Redesigning a Minibinder Against Immunity Protein 8: A Walk Through the Interface

The target was immunity protein 8 from Pasteurellaceae, and its sequence, which may be one domain of the protein, read: MRAELKFIDFNGNIATKEDAQLLMCNPEYYLPLCLAIGEKDVDGSDYFYVDVYSLEYIEKKKVFLGSKSIVCSLDDFDELENQIREIISSIEGNFWEDILKILRELFRWEYEDHKFLEMP

The binder was a 91-residue minibinder, and its starting sequence read: MIVVRVPPRISEAVAARLRRAVEELLGEPVEVVYDPDADPAPFSSPDGRVRVMHRRGPPGRPDFLEVRVDGRRAYVPLIDDPDAPYYVPPR

Predicted starting complex, target first:
């Protein structure tokens, strides 16, 4: 069983892929992404969040405490998306729970902090 | 009339509840039609006003369709029962 990036969801201040590309033209960009990730060749996805920081953004901060983040030297959104897709496609496991454990180390899962899910 | 195209894997019970949810969000007539070439997710109306995403449920819950219209969201659980609940925000 393998993970698959189904799409990147745009739903906020960055409303389109074109807006993300324009943002990346600024060498000090910060690009929060919502990744729709599910099982390869199976419909359905969970949302996962990751913050993308340019190298110059990090350098300007001087001290950066990163979690669930990507440091990126690219200025092309399609190339960034392809790299993310390749990383996700390399994640394998016997069950979805094994894949989900890895994804939760890399990205913030949309259900990460929902305690009521432990009870029906 | 708004037309929403869905893949054949969507049961008639779910399609009926999707139709009602989209009609409640839009306030105008909606038709749901099966299209074997519809995108697996997201699928949408031709004009892009309606987007439907297949979402995985949290652990222990069924998968559901998330319906987006003009920034508003409805949820249609993938339960094969025409009387199963669905959630549409007010207005």
């Amino acid at each position: 069983m393998r993970a698959e990036l189904k799409f990147i969801d745009f739903n906020g201040n960055i409303a389109t892929k074109e807006d993300a590309q324009l943002l990346m033209c600024n060498p000090e960009y910060y690009l929060p992404l919502c990744l729709a990730i599910g099982e390869k060749d199976v419909d359905g996805s969970d949302y996962f969040y990751v913050d993308v920081y340019s190298l110059e953004y990090i350098e300007k901060k001087k001290v950066f405490l990163g979690s669930k983040s990507i440091v990126c030297s690219l200025d092309d959104f399609d190339e960034l998306e392809n790299q993310i897709r390749e990383i996700i496609s390399s994640i394998e496991g016997n069950f979805w729970e094994d894949i989900l454990k890895i994804l939760r180390e890399l990205f913030r899962w949309e259900y990460e902090d929902h305690k009521f899910l432990e009870m029906p | 009339m708004i037309v929403v195209r869905v893949p054949p894997r969507i049961s008639e019970a779910v399609a009926a509840r999707l139709r009602r949810a989209v009609e409640e969000l839009l306030g105008e007539p909606v038709e749901v039609v099966y299209d074997p070439d519809a995108d697996p997710a997201p699928f949408s109306s031709p004009d892009g006003r309606v987007r439907v995403m297949h979402r995985r449920g949290p652990p222990g819950r069924p998968d559901f369709l998330e319906v987006r219209v003009d920034g508003r969201r409805a949820y249609v659980p993938l339960i094969d029962d025409p009387d199963a609940p669905y959630y549409v925000p007010p207005r």

Immunity proteins are best known for protecting bacteria from toxins. The site on this one combined acidic residues (Asp9, Glu39, Asp43, Asp46, Glu110) with aromatic ones (Phe7, Tyr47, Trp96, Trp109, Tyr111, Phe116). In the starting model, the binder's Arg9, Arg55 and Arg68 formed salt bridges with the target's Asp43, Glu110 and Asp9. The binder's Pro42 and Met53 rested on Phe7, its Pro58 and Pro59 met Tyr111 and Trp109, and its Glu66 hydrogen-bonded to Tyr47. The structures and the binding outcomes alike were computed, not measured. Each candidate below was built on the current lead, which at first was the starting design.

The first candidate carried Asp63→Pro, in a binder loop. Asp63 had no steady contact with the target. For the binder carrying Asp63→Pro, the association with the target was predicted to be favored over the running best, so it became the current lead. Pro63 touched nothing on the target either, and the backbone hydrogen bond from the binder's Arg56 to Tyr111 was lost. The contacts do not explain the gain; proline may have stiffened the loop.

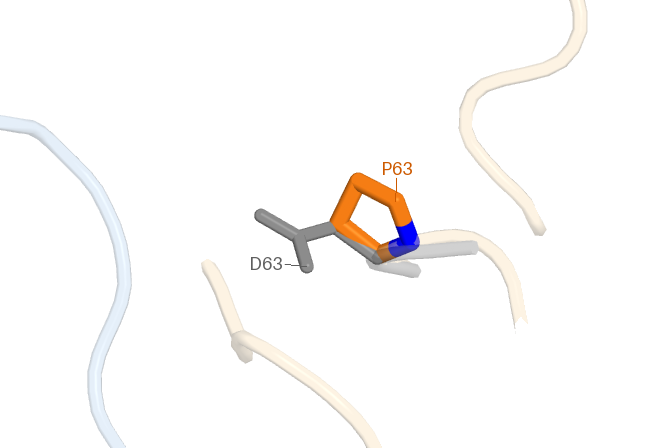
Asp63→Pro on the binder, old side chain gray and new one orange; target residues would be blue, but none is close enough to be drawn. Here and below, any dashes link polar atoms that lie close in one sampled model; a bond that most other predictions lack is treated as absent in the text.

Next came Glu66→Asp, on a binder strand. Glu66 had hydrogen-bonded to the target's Tyr47. The Glu66→Asp variant probably binds less strongly, by the prediction, and the lead stayed as it was. Asp66 only grazed Tyr47. It keeps the negative charge but is one carbon shorter, which probably cost it the hydrogen bond.

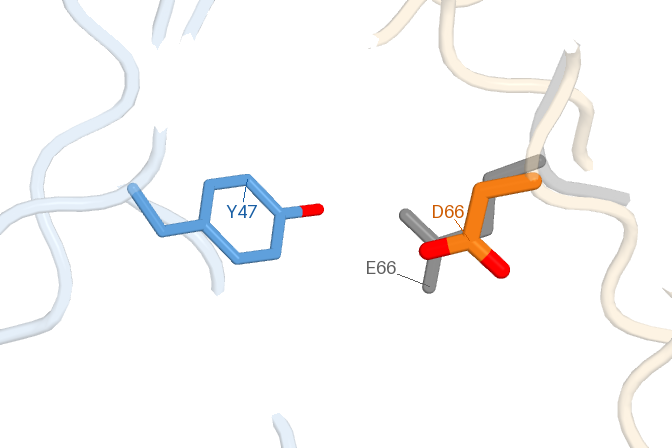
Glu66→Asp on the binder, with the target's Tyr47.

The next mutation was Met1→Gly, at the very start of the chain, where Met1 had no steady contact. Predicted affinity was retained from the running best, and the lead was not replaced. Gly1 made no steady contact either, which fits a position that sits away from the interface.

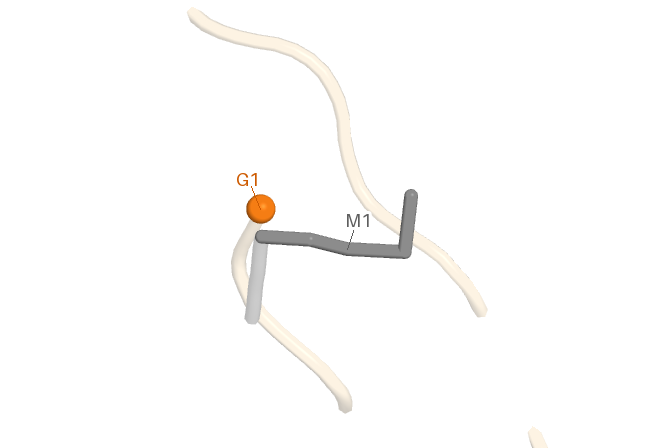
Met1→Gly on the binder, with no target residue close enough to be drawn.

Arg55→Asp followed, on a strand at the heart of the interface. In the current lead, Arg55 packed against Tyr47, formed a salt bridge with Glu110 and hydrogen-bonded to the backbone of Ser45. For the binder carrying Arg55→Asp, the association with the target was predicted to be disfavored relative to the running best, and the lead was kept. Asp55 hydrogen-bonded to Tyr111 but lay close to Asp46 and Glu110. Nearby, the binder's Met53 picked up contacts with Ser45 and Tyr47. The likely reason for the loss is charge: an attraction to Glu110 had become a repulsion.

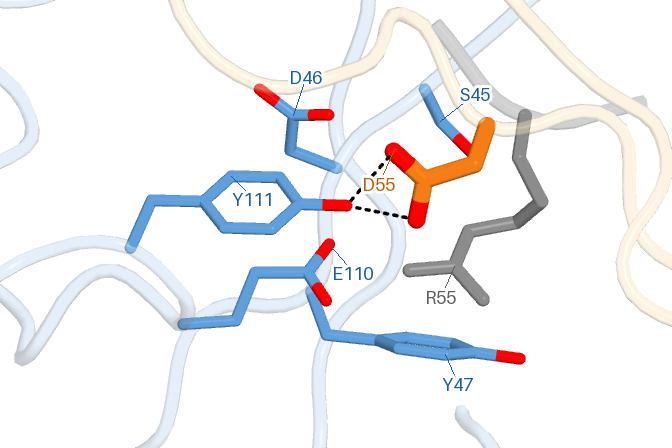
Arg55→Asp on the binder, with the target's Ser45, Asp46, Tyr47, Glu110 and Tyr111.

One residue earlier on the same strand, the mutation was His54→Leu. His54 had packed on Asp43 and Gly44 and paired backbone to backbone with Ser45. The His54→Leu variant probably binds much less strongly, according to the prediction, so the lead held. Yet Leu54 kept all of those contacts, and the binder's Pro40 even gained one with Asp43. The listed contacts do not account for so large a drop, though losing a polar side chain beside an aspartate may have mattered.

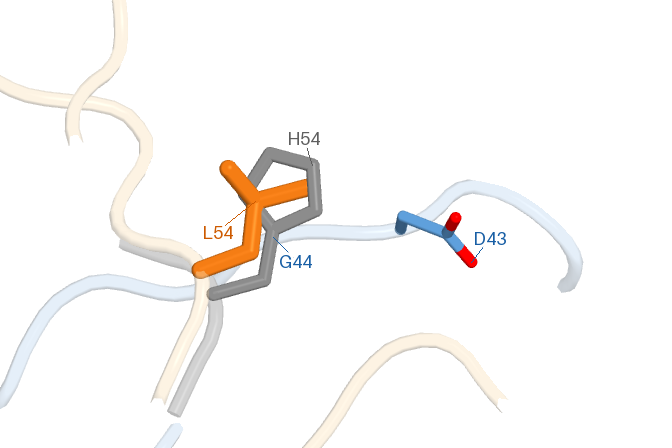
His54→Leu on the binder, with the target's Asp43 and Gly44.

Arg9→Tyr came next, in a loop near the binder's N-terminus. Arg9 had formed a salt bridge with Asp43. Predicted affinity was diminished versus the running best, and the lead did not change. Tyr9 made only slight contact with Asp43. Tyrosine has no positive charge to offer an aspartate, which probably explains the loss.

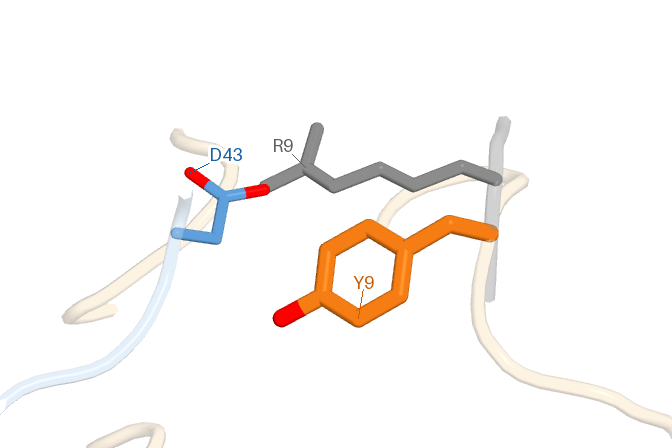
Arg9→Tyr on the binder, with the target's Asp43.

The next candidate carried Pro59→Val, in the loop that follows Met53 to Arg55. Pro59 had packed on Trp109 and Leu117. For the binder carrying Pro59→Val, the association was predicted to be disfavored relative to the running best, and the lead stood. Val59 merely brushed Phe116. The binder's Pro58 gained a contact with His114, while its Arg68 lost one with Asn11. The lost packing on Trp109 and Leu117 is the likeliest cause.

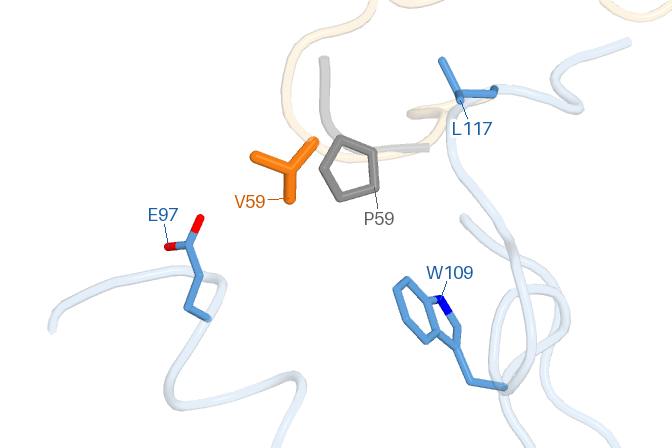
Pro59→Val on the binder, with the target's Glu97, Trp109 and Leu117.

Then came Ser11→Asp, in a loop where Ser11 had no steady contact. The Ser11→Asp variant probably binds about as strongly as the running best, again by prediction, and it was not carried forward. Asp11 made no steady contact. Elsewhere, the binder's Arg61 gained a hydrogen bond to the backbone of Met119, with no visible benefit to the predicted binding.

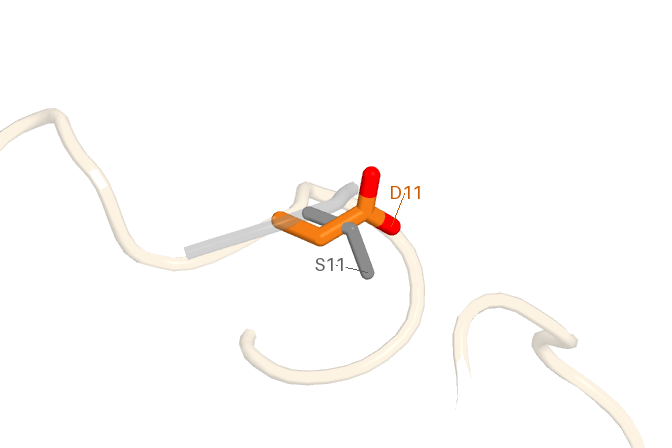
Ser11→Asp on the binder, with no target residue close enough to be drawn.

Arg56→Asn was tried next, in the loop after the central strand. Arg56 had packed on Gly44, Ser45, Asp46 and Trp96, and shared a backbone-to-backbone hydrogen bond with Ser45. Predicted affinity was diminished versus the running best, so the lead remained. Asn56 kept the backbone pairing and the packing on Gly44 and Ser45, and it added hydrogen bonds to Asp46 and, through its backbone, to Tyr111. It no longer reached Trp96. A shorter, uncharged side chain probably suits this acidic, aromatic corner less well.

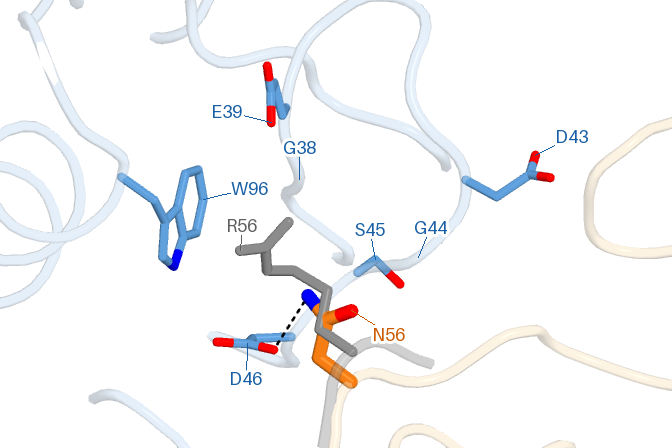
Arg56→Asn on the binder, with the target's Gly38, Glu39, Asp43, Gly44, Ser45, Asp46 and Trp96.

The next mutation was Met53→Glu, on the central strand, where Met53 had packed on Phe7. For the binder carrying Met53→Glu, the association was predicted to be strongly disfavored relative to the running best, and the lead was kept. Glu53 still packed on Phe7 and gained a hydrogen bond to Tyr47, but it brought a negative charge close to Asp9. That repulsion, along with the loss of a greasy side chain, probably outweighed the new bond.

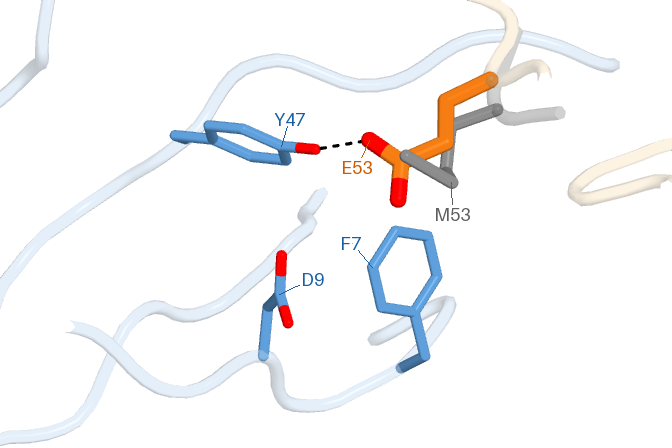
Met53→Glu on the binder, with the target's Phe7, Asp9 and Tyr47.

Pro58→Ile followed. Pro58, in the loop beside Pro59, had packed on Tyr111 and Phe116. The Pro58→Ile variant probably binds much less strongly, the prediction said, and the lead stayed. Ile58 kept both contacts and added His114, so the contacts do not explain the result. Losing proline's rigidity in the loop is one possibility.

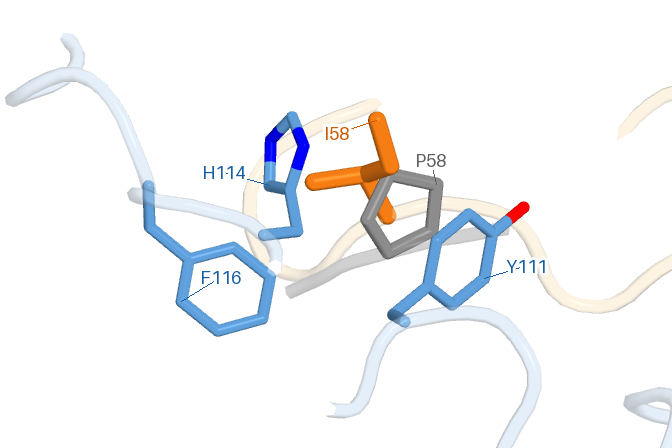
Pro58→Ile on the binder, with the target's Tyr111, His114 and Phe116.

Arg61→Val was a loop mutation too. Arg61 had made only glancing contact with Phe116. Predicted affinity was diminished versus the running best, and the lead was unchanged. Val61 made an equally light contact, now with Glu118. Giving up a positive charge near that glutamate may have contributed.

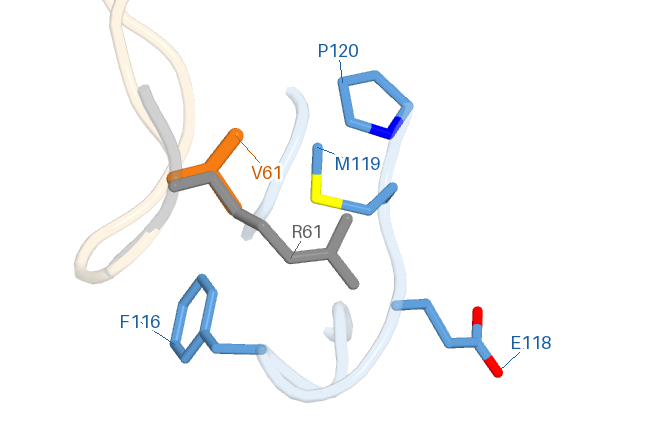
Arg61→Val on the binder, with the target's Phe116, Glu118, Met119 and Pro120.

The next candidate returned to position 66 with Glu66→Tyr, replacing the same hydrogen bond to Tyr47. For the binder carrying Glu66→Tyr, the association was predicted to be strongly disfavored relative to the running best, and the lead held. The model could not place Tyr66 with any confidence, so its contacts cannot be read. A bulky, uncharged ring seems a poor stand-in for glutamate here.

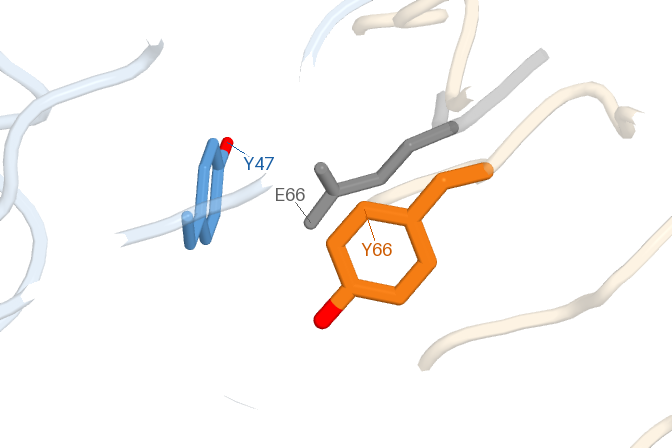
Glu66→Tyr on the binder, with the target's Tyr47.

Position 66 was changed once more, to Glu66→Gln, with the hydrogen bond to Tyr47 again at stake. The Glu66→Gln variant probably binds much less strongly, by prediction, and the lead was retained. Gln66 only skimmed Tyr47, and the binder's Arg68 lost its own hydrogen bond to that tyrosine. Glutamine is nearly the same size as glutamate, so the missing negative charge is the likely culprit.

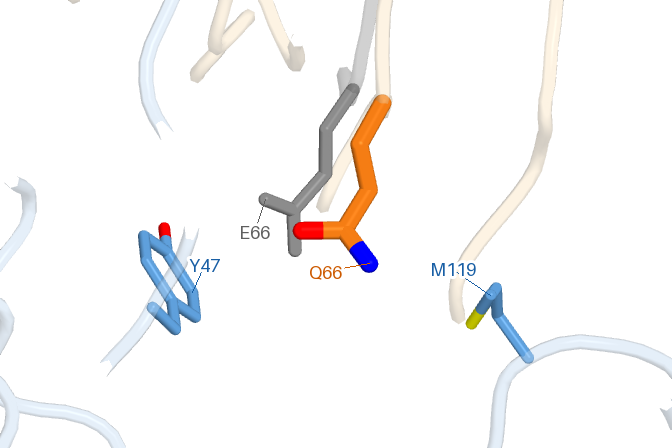
Glu66→Gln on the binder, with the target's Tyr47 and Met119.

Arg73→Glu came next, on the binder's last listed strand. Arg73 had barely met Asn11. Predicted affinity improved over the running best, and this candidate became the current lead, now carrying Asp63→Pro/Arg73→Glu. Glu73 hydrogen-bonded to Asn11, which may have helped.

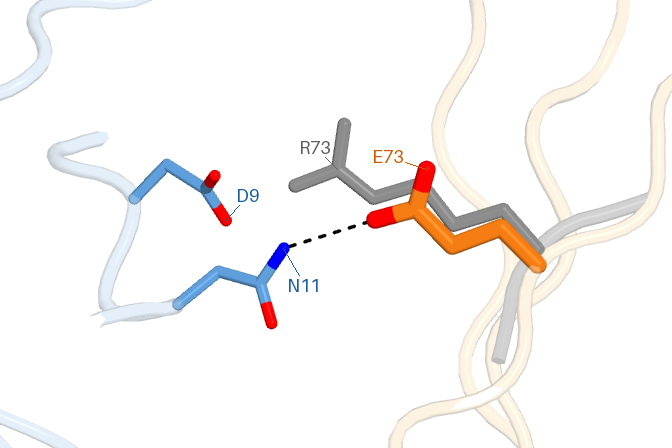
Arg73→Glu on the binder, with the target's Asp9 and Asn11.

Pro42→Gln was then added to that lead. Pro42, on a strand, had packed on Phe7. For the binder carrying Pro42→Gln, the association was predicted to be favored over the running best, and it took over as the lead. Gln42 still packed on Phe7, and the neighboring Ala41 of the binder now packed on Lys6 and Phe7. The hydrogen bond from Glu73 to Asn11 disappeared, so that bond was not essential to the gain. The added packing by Ala41 is a plausible reason.

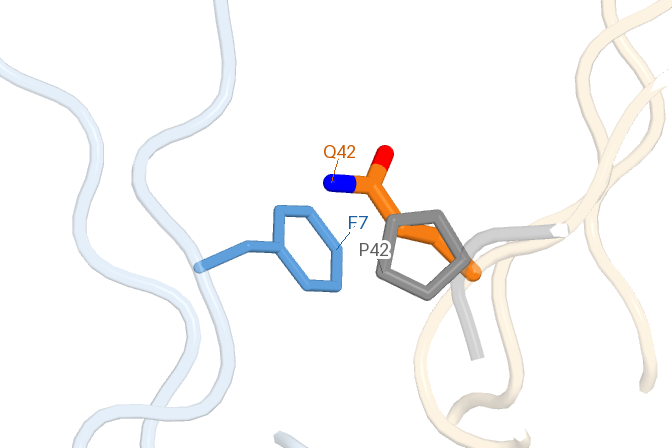
Pro42→Gln on the binder, with the target's Phe7.

That was the last candidate, and it was the best overall: Asp63→Pro/Arg73→Glu/Pro42→Gln, predicted to bind far more strongly than the starting design. Its sequence read: MIVVRVPPRISEAVAARLRRAVEELLGEPVEVVYDPDADPAQFSSPDGRVRVMHRRGPPGRPPFLEVRVDGREAYVPLIDDPDAPYYVPPR

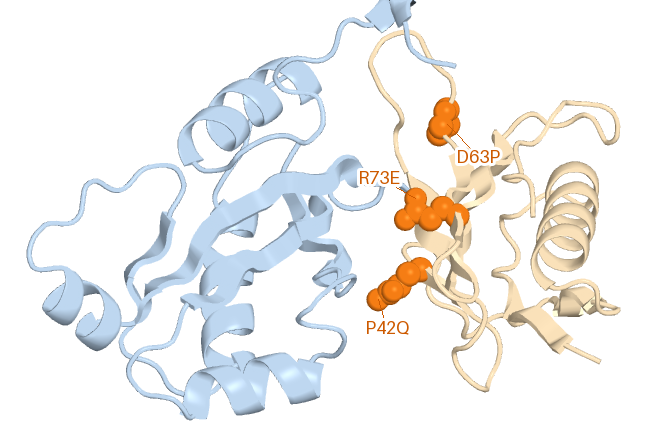
The whole final complex, target pale blue and binder pale orange, with the side chains that differ from the start as orange spheres.

What does this target want from a binder? The predictions favor positive charge facing its acidic residues: arginine at 9 for Asp43, at 55 for Glu110, and at 56 for the patch around Asp46 and Trp96. Arg68, which meets Asp9 and Tyr47, fits the same pattern but was never mutated. Position 66 is the exception, where glutamate beside Tyr47 outperformed aspartate, glutamine and tyrosine, so both length and negative charge seem to count.

Against Phe7, the predictions favor methionine at 53 and glutamine at 42, with Ala41 alongside. Proline is preferred at 58 and 59, near Tyr111 and Trp109, and histidine at 54, although the contacts explain neither position 54 nor position 58. Away from the main contacts, Pro63 and Glu73 were each favored when added, for reasons less certain.

The things to avoid are negative charge at 53 or 55, close to the target's own acids, and the loss of arginine at 9, 56 or 61. Preserved contacts are no guarantee either: Leu54 and Ile58 kept theirs and were still predicted to bind much less strongly.